# Designing a minibinder against RimM

The target is RimM from Muribaculaceae, a maturation factor for the small ribosomal subunit. The sequence used here may cover just one domain. Its site combines hydrophobic strand residues with neighbouring loops and helices that carry several acidic side chains.

Target sequence: MIKASELTAIGAIIKPHGVKGEMVINLRDDRIDIERTECIVMDIDGIYVPFFIENVRQKGRESYIIAIEGITSDTAAAEFNGKTVYALREHMAEMTDESDDGFYASDLIGFKAVKPDGTAIGVIDGIEDSTINVLAIIHADNDRTVYMPLADEFITDIDPDRQIITFDAPDGIESL

Starting minibinder, 77 residues: MRRRREELEALREANRAAREAFLRGGTVEFPFPDPDTGDFVIVTVTAPPNASVAELAARIARALAYAERQLERRRRR

Modelled complex:
């Protein structure tokens, strides 16, 4: 049985495409090359079920048209509208550019989160990646939990040697 | 050993076989062997006539997960 800890969200199914069971998928960013995997995962009735891709072609910068094995009608494809698409974490390196900036979000667990002035936000003790918006779960002072978006616009520095990540986020985002 | 890859290929093949058997609805039984011991369990999957491809895939995945747990229990005895 596939566990949630083995998965990361990579996008969502949008709508059927045509009448032969193809569907549109939007990916969370344009660095994900879904053509490099044969397997995606979706939550069906409370279990994570692998689905096997027969065909994929790019439609836009972050969107693709996929055919899933066994799904051959628009009625069947429509059952997937709006579902979050996951990938096995072990497949992510192949699906993304393998450059040194290819940190997995889960590698950040245990990092100290700080503001640019060095003020501590807290320690990342989890990653919320069950949606296309990946969040760091930060255990802060006073047992507060802060959900911080893992977005390039907020991250100004990552120090893997000291395990420190610097967030420069608008005031009040940590109270959300 | 590529155990995850072998598990995914087994599920892929089970999905194909089950889809053909479920065109009219019903119950499918097939052996799920333990390759290390030669022991096996019988996997049973039941679906209504109008079960979607997604629902069938979920039922098969659940049944195989249960079968794997039963084989693990037998190894501990």
């Amino acid at each position: 049985m596939i566990k949630a800890s083995e998965l990361t969200a990579i996008g969502a199914i949008i709508k059927p495409h045509g009448v032969k069971g193809e569907m549109v998928i939007n990916l969370r960013d344009d660095r994900i090359d879904i053509e490099r995997t044969e397997c995606i995962v979706m939550d069906i009735d409370g279990i994570y079920v692998p689905f096997f891709i027969e065909n994929v072609r790019q439609k836009g910068r972050e969107s693709y048209i996929i055919a899933i094995e066994g799904i051959t009608s628009d009625t069947a494809a429509a059952e997937f509208n709006g579902k979050t698409v996951y990938a096995l974490r072990e497949h992510m390196a192949e699906m993304t550019d393998e450059s040194d900036d290819g940190f997995y979000a889960s590698d950040l667990i245990g990092f100290k989160a700080v503001k640019p002035d060095g003020t501590a936000i807290g320690v990342i003790d989890g990653i919320e990646d069950s949606t296309i918006n990946v969040l760091a779960i930060i255990h802060a002072d006073n047992d507060r939990t802060v959900y911080m978006p893992l977005a390039d616009e907020f991250i100004t520095d990552i120090d893997p040697d000291r395990q420190i990540i610097t967030f420069d986020a608008p005031d009040g985002i940590e109270s959300l | 050993m590529r155990r995850r890859r072998e598990e995914l290929e087994a599920l892929r093949e089970a999905n194909r076989a089950a889809r053909e058997a479920f065109l009219r609805g019903g119950t499918v039984e097939f052996p799920f062997p333990d390759p290390d011991t030669g022991d096996f369990v019988i996997v049973t999957v039941t679906a209504p006539p109008n079960a979607s491809v997604a629902e069938l895939a979920a039922r098969i995945a659940r049944a195989l997960a249960y079968a794997e747990r039963q084989l693990e229990r037998r190894r501990r005895r």

All structures and binding outcomes here come from computation, and none is measured.

The binder meets RimM mainly through two helices. Each round makes replacements in the incumbent, meaning the best design so far. Target residues are always labelled as RimM's or the target's, and all others belong to the binder.

## The two helices and RimM's strands

Round 1 tries E13->D/A54->M. E13, in helix 1, has no stable partner on the target, while A54, early in helix 2, rests against RimM I44 and F80. The predicted outcome for engagement of the target is essentially no change, so the starting design stays.

D13 also stays out of the interface. M54 keeps alanine's partners and reaches RimM E79 and K83, but A58 loses touch with RimM I44. The longer side chain seems to fit, with its added packing perhaps offset by that loss.

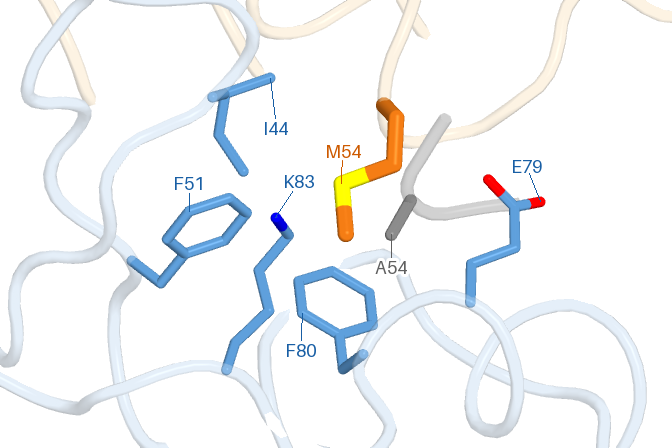
A54->M beside RimM I44, F51, E79, F80 and K83, with the old side chain in gray, the new one in orange and target residues in blue. Each close-up shows one of several predicted models, with close polar atoms joined by dashes; the text counts only contacts that most of the models share.

Round 2 tries N15->Q/F40->R. N15, in helix 1, only grazes RimM F52, and F40, in strand 2, makes no lasting target contact. This variant is predicted to bind more avidly than the incumbent, and both replacements carry forward.

Q15 hydrogen-bonds to the backbone of RimM P50 and lies against the target's F52. An extra methylene plausibly brings the amide within reach of the backbone. R40 finds no partner, so Q15 is the more obvious explanation, although the pair is not separated.

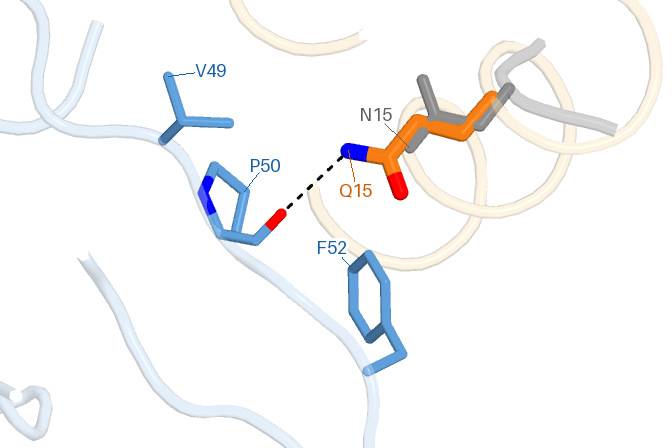
N15->Q beside RimM V49, P50 and F52.

Round 3 tries R12->M/V53->L. R12, in helix 1, forms salt bridges with RimM E38 and E69 and leans on the target's F52. V53, at the start of helix 2, sits against RimM G70 and I71. The predicted consequence is greatly weakened binding, and the incumbent stands.

No reliable bound arrangement emerges, so the new contacts are unknown. Methionine cannot replace arginine's charge pairing, and leucine may crowd the target's loop. Either could be responsible.

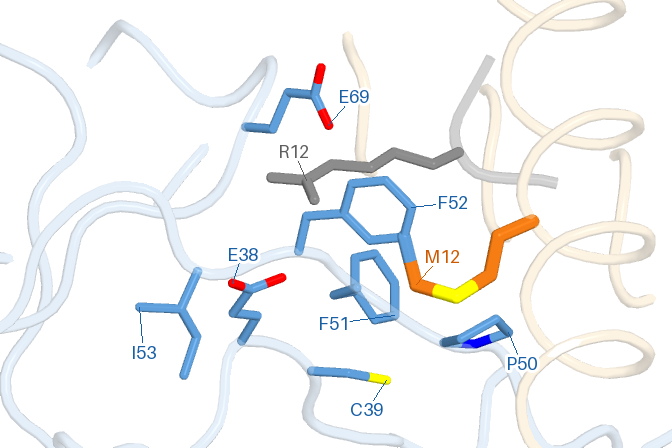
R12->M with nearby RimM residues, including E38, F52 and E69.

Round 4 tries L11->Y/E13->D/A47->I/A54->L. L11, in helix 1, touches RimM P50, and A54 touches RimM I44 and F80. Neither E13 nor the loop residue A47 steadily engages the target. In the prediction, the set appears inconsequential for binding, and it is not kept.

Y11 still meets RimM P50, L54 adds RimM E79, and D13 and I47 remain unengaged. Meanwhile, R12 loses its packing against RimM E69, and V53 leaves RimM G70. Larger residues seem tolerated at 11 and 54, with gains and losses possibly cancelling.

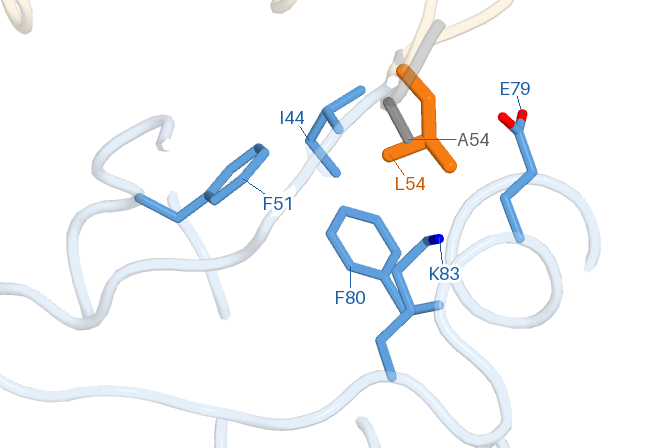
A54->L beside RimM I44, F51, E79, F80 and K83.

Round 5 tries R4->H/L8->I/V53->R/A65->S. In helix 1, R4 forms a salt bridge with RimM E6, and L8 nestles against RimM P50 and F52. In helix 2, V53 meets RimM G70 and I71, and A65 meets RimM M1. With the incumbent as the baseline, the set sharply lowers predicted affinity and is discarded.

The binder cannot be placed with confidence. Histidine is mostly uncharged at neutral pH, isoleucine suits helices less well than leucine, and arginine brings bulk and charge to a nonpolar contact. Any of these might contribute.

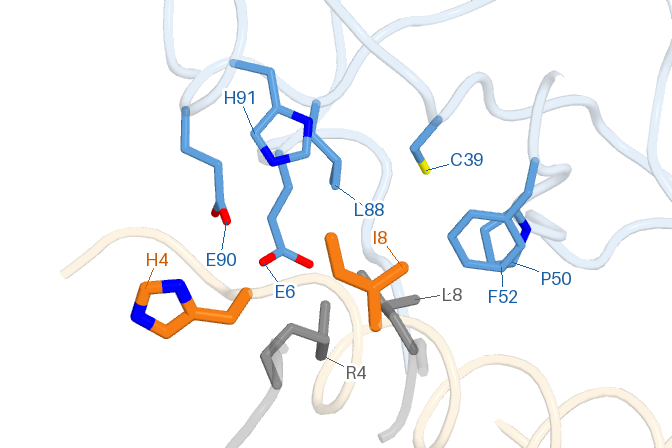
L8->I and R4->H near RimM E6, C39, P50, F52, L88 and E90.

## Helix 2 and the surface around RimM I44 and D45

Round 6 tries V53->A/A58->L, both in helix 2. V53 contacts RimM G70 and I71, and A58 contacts RimM I44. The expected effect is that binding gets neither stronger nor weaker, so the incumbent remains.

A53 retains only RimM I71, while L58 spreads across RimM I44, D45 and I47. Elsewhere, A54 loses RimM I44 and A65 loses RimM M1. This looks like packing being redistributed along the helix without net benefit.

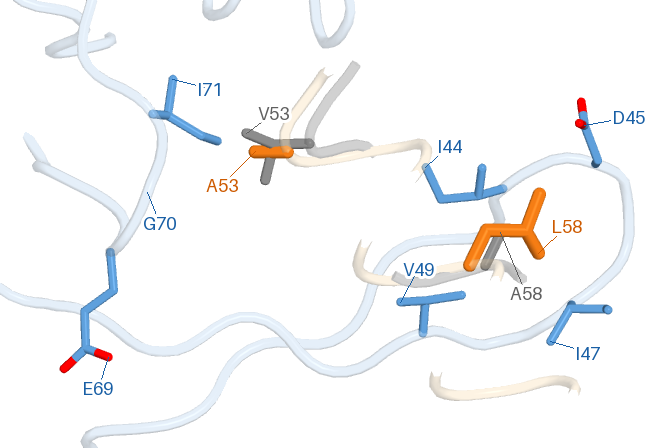
A58->L and V53->A near RimM I44, D45, I47, G70 and I71.

Round 7 tries L11->Y/R40->K/A54->M/A65->N. L11 lies against RimM P50, A54 against RimM I44 and F80, and A65 against RimM M1, while R40 has no regular partner. The computed outcome for target engagement is an improvement, and all four replacements join the incumbent.

The Y11 ring covers RimM P50 and F52, a natural pairing for an aromatic residue. M54 again extends to RimM E79 and K83, N65 keeps RimM M1, and K40 stays unengaged. R62 gains a salt bridge with RimM D45, though V53 loses RimM G70 and A58 loses RimM I44. Y11 and M54 have each appeared in a neutral round, so the benefit may depend on the combination.

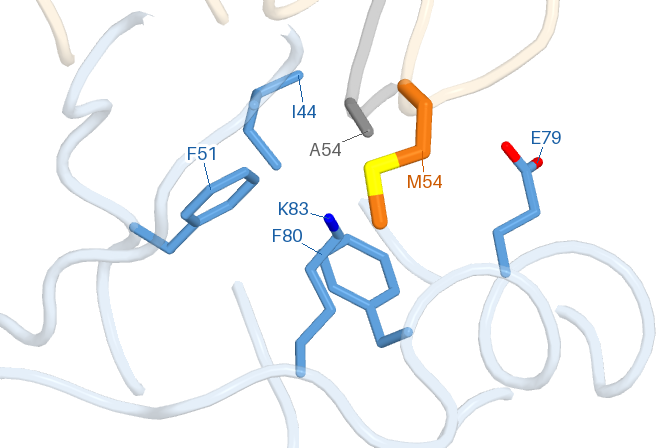
A54->M among RimM I44, F51, E79, F80 and K83.

Round 8 tries R62->S/E68->Q in helix 2. R62 pairs with RimM D45 and lies along RimM I47. E68 touches RimM M1 and hydrogen-bonds to its backbone. The variant is expected to bind about as well as the incumbent and is not adopted.

S62 loses the salt bridge and merely brushes RimM I47. Q68 preserves the hydrogen bond, and A58 regains RimM I44. The bridge therefore seems dispensable, as is common when water competes for surface charges.

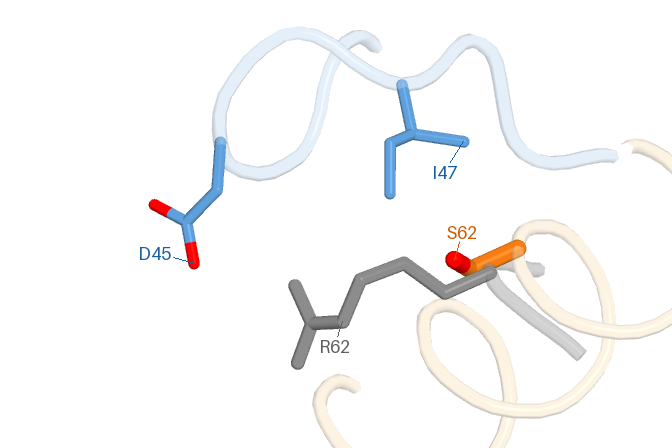
R62->S beside RimM D45 and I47.

Round 9 tries Q15->E/A58->E. Q15 bonds to the backbone of RimM P50 and touches the target's F52, while A58 only skims RimM I44 and I47. The modelled consequence is weakened binding, so neither replacement is kept.

E15 makes only faint contact with RimM V49, P50 and F52, and E58 presses against the negatively charged RimM D45. Both changes offer plausible reasons: a carboxylate cannot donate a hydrogen bond to a backbone carbonyl, and neighbouring acids repel.

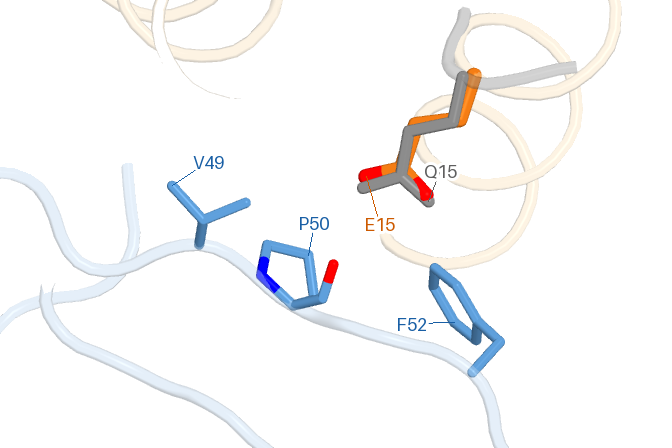
Q15->E beside RimM V49, P50 and F52.

Round 10 tries L64->Y alone. L64 lies in helix 2 and has no persistent contact with RimM. The replacement appears strongly beneficial to predicted binding, and the variant becomes the incumbent.

Y64 has no persistent target contact either. Elsewhere, V53 regains RimM G70, A58 regains RimM I44, and A61 settles against RimM V49. L8 loses RimM P50, and the bridge from R62 to RimM D45 disappears. Tyrosine may alter how helix 2 sits within the binder, but the contacts do not directly explain so large a gain.

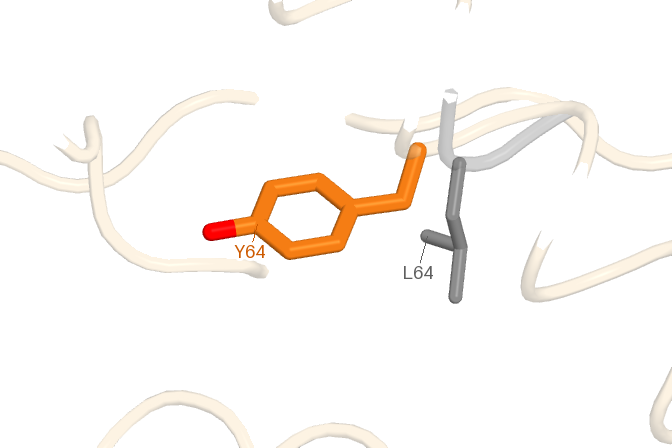
L64->Y in helix 2, with no RimM residue close enough to draw.

Round 11 tries Y11->V/S52->Q/M54->H/A61->F. Y11 covers RimM P50 and F52, and the loop residue S52 hydrogen-bonds to RimM E79. M54 spans RimM I44, E79, F80 and K83, and A61 faces RimM V49. Relative to the incumbent, the set greatly lowers computed affinity and is dropped.

V11 and Q52 scarcely reach the former partners. H54 exchanges RimM K83 for RimM F51, while F61 contacts RimM M1, I2, Y48, V49 and P50. L8 trades RimM L88 for RimM P50, and R62 and N65 gain hydrogen bonds to the target's backbone. New contacts clearly do not guarantee a better prediction. The bulky F61 may shift the helix, or the changes at 11, 52 and 54 may outweigh the additions.

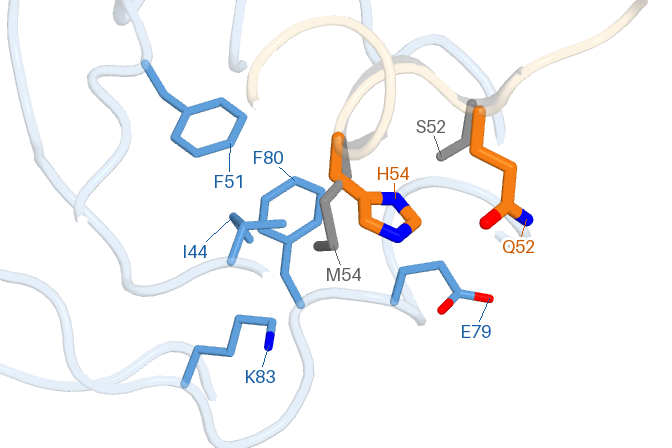
M54->H and S52->Q near RimM I44, F51, E79, F80 and K83.

## The interface edges, helix 1 and the binder's strands

Round 12 tries R4->E/A58->V. R4 forms a salt bridge with RimM E6 and rests on RimM L88 and E90, while A58 touches RimM I44. The expected effect is that binding gets weaker, and the incumbent is retained.

E4 now places a negative charge near RimM E6 and E90, whereas V58 keeps alanine's contact. Repulsion at position 4 is the simplest reading, though a cost from putting valine in the helix cannot be excluded.

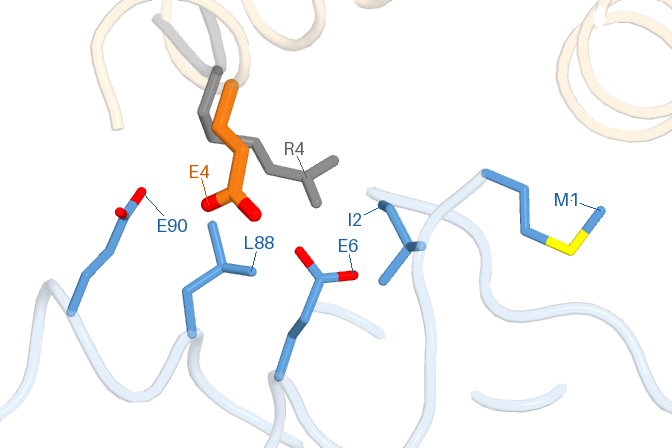
R4->E near RimM M1, I2, E6, L88 and E90.

Round 13 tries V53->A/E68->V. V53 sits against RimM G70 and I71, and E68 both touches RimM M1 and bonds to its backbone. The predicted outcome for engagement is an improvement, and both replacements carry forward.

A53 and V68 only graze those partners, and the hydrogen bond is gone, so the contacts do not account for the gain. Removing a negative charge near an acidic target might help. V53->A also featured in the neutral round 6, and neither replacement can take sole credit.

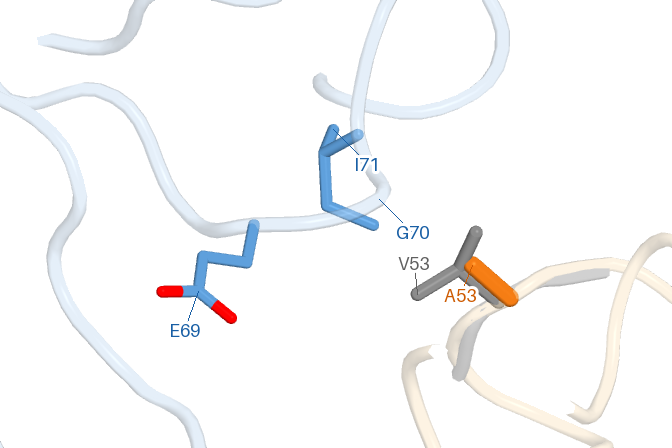
V53->A beside RimM E69, G70 and I71.

Round 14 tries L8->S/Y11->S/R16->T/A61->Y. Along helix 1, L8 contacts RimM C39, F52 and L88, Y11 covers RimM P50 and F52, and R16 forms a salt bridge with RimM E69. A61 meets RimM V49. This variant is predicted to bind far less avidly than the incumbent and is set aside.

No trustworthy complex results. The serines probably strip away hydrophobic packing, threonine cannot sustain a salt bridge, and tyrosine may crowd position 61. Their separate costs are unknown.

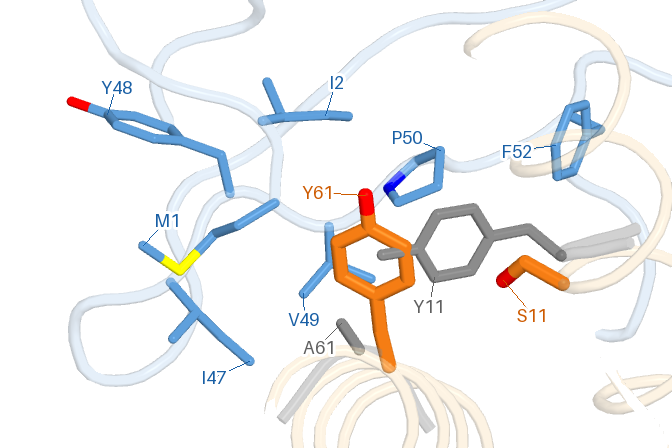
A61->Y and Y11->S near RimM M1, Y48, V49, P50 and F52.

Round 15 tries D34->N/V41->G. D34 is in strand 1 and V41 in strand 2, and neither steadily contacts RimM. The predicted consequence is much weaker binding, leaving the incumbent in place.

N34 and G41 are likewise unengaged, so the interface offers no direct explanation. Valine favors strands, whereas glycine adds flexibility and removes packing, which may destabilize the fold supporting the helices. A contribution from D34->N remains possible.

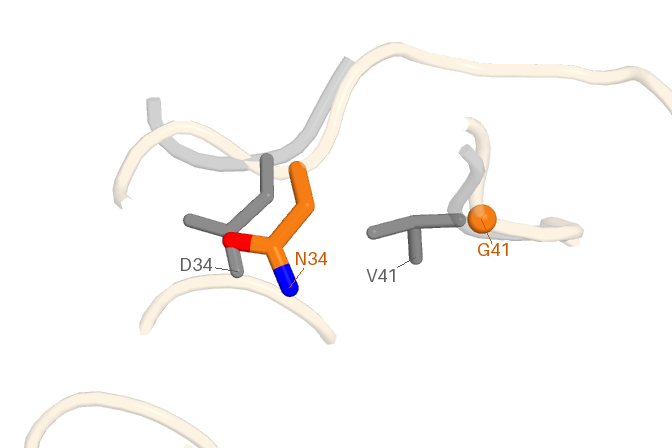
D34->N and V41->G in the binder's strands, with no RimM residue close enough to draw.

## The whole interface

The best design overall comes from round 13 and is predicted to bind far better than the start. Its net replacements are L11->Y/N15->Q/F40->K/V53->A/A54->M/L64->Y/A65->N/E68->V.

Final sequence: MRRRREELEAYREAQRAAREAFLRGGTVEFPFPDPDTGDKVIVTVTAPPNASAMELAARIARAYNYAVRQLERRRRR

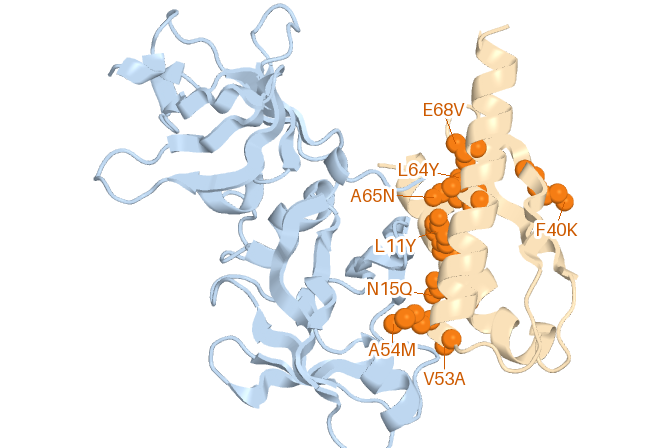
The final complex, with RimM in pale blue, the binder in pale orange and side chains that differ from the start as orange spheres.

On helix 1, the predictions favor arginines at 4, 12 and 16 facing RimM's acidic E6, E38 and E69. They also favor leucine at 8 and tyrosine at 11 around RimM F52, with glutamine at 15 donating a hydrogen bond to the backbone of RimM P50.

Around helix 2, the favored arrangement has S52 bonding to RimM E79 and a flexible, hydrophobic M54 over RimM I44 and F80. Alanines at 57, 58 and 61 fit closely against RimM F51, I44 and V49, respectively, while N65 and R69 meet RimM M1. Small residues suit position 53, and the salt bridge at 62 seems optional. Tyrosine at 64 gives the only gain traceable to a single replacement, despite having no steady partner on RimM.

The warnings come from combined replacements and are less certain individually. The predictions disfavor acids at 4, 15 and 58, larger residues at 53, aromatic rings at 61, loss of helix 1's arginines or hydrophobic bulk, and glycine at 41 in the supporting strand.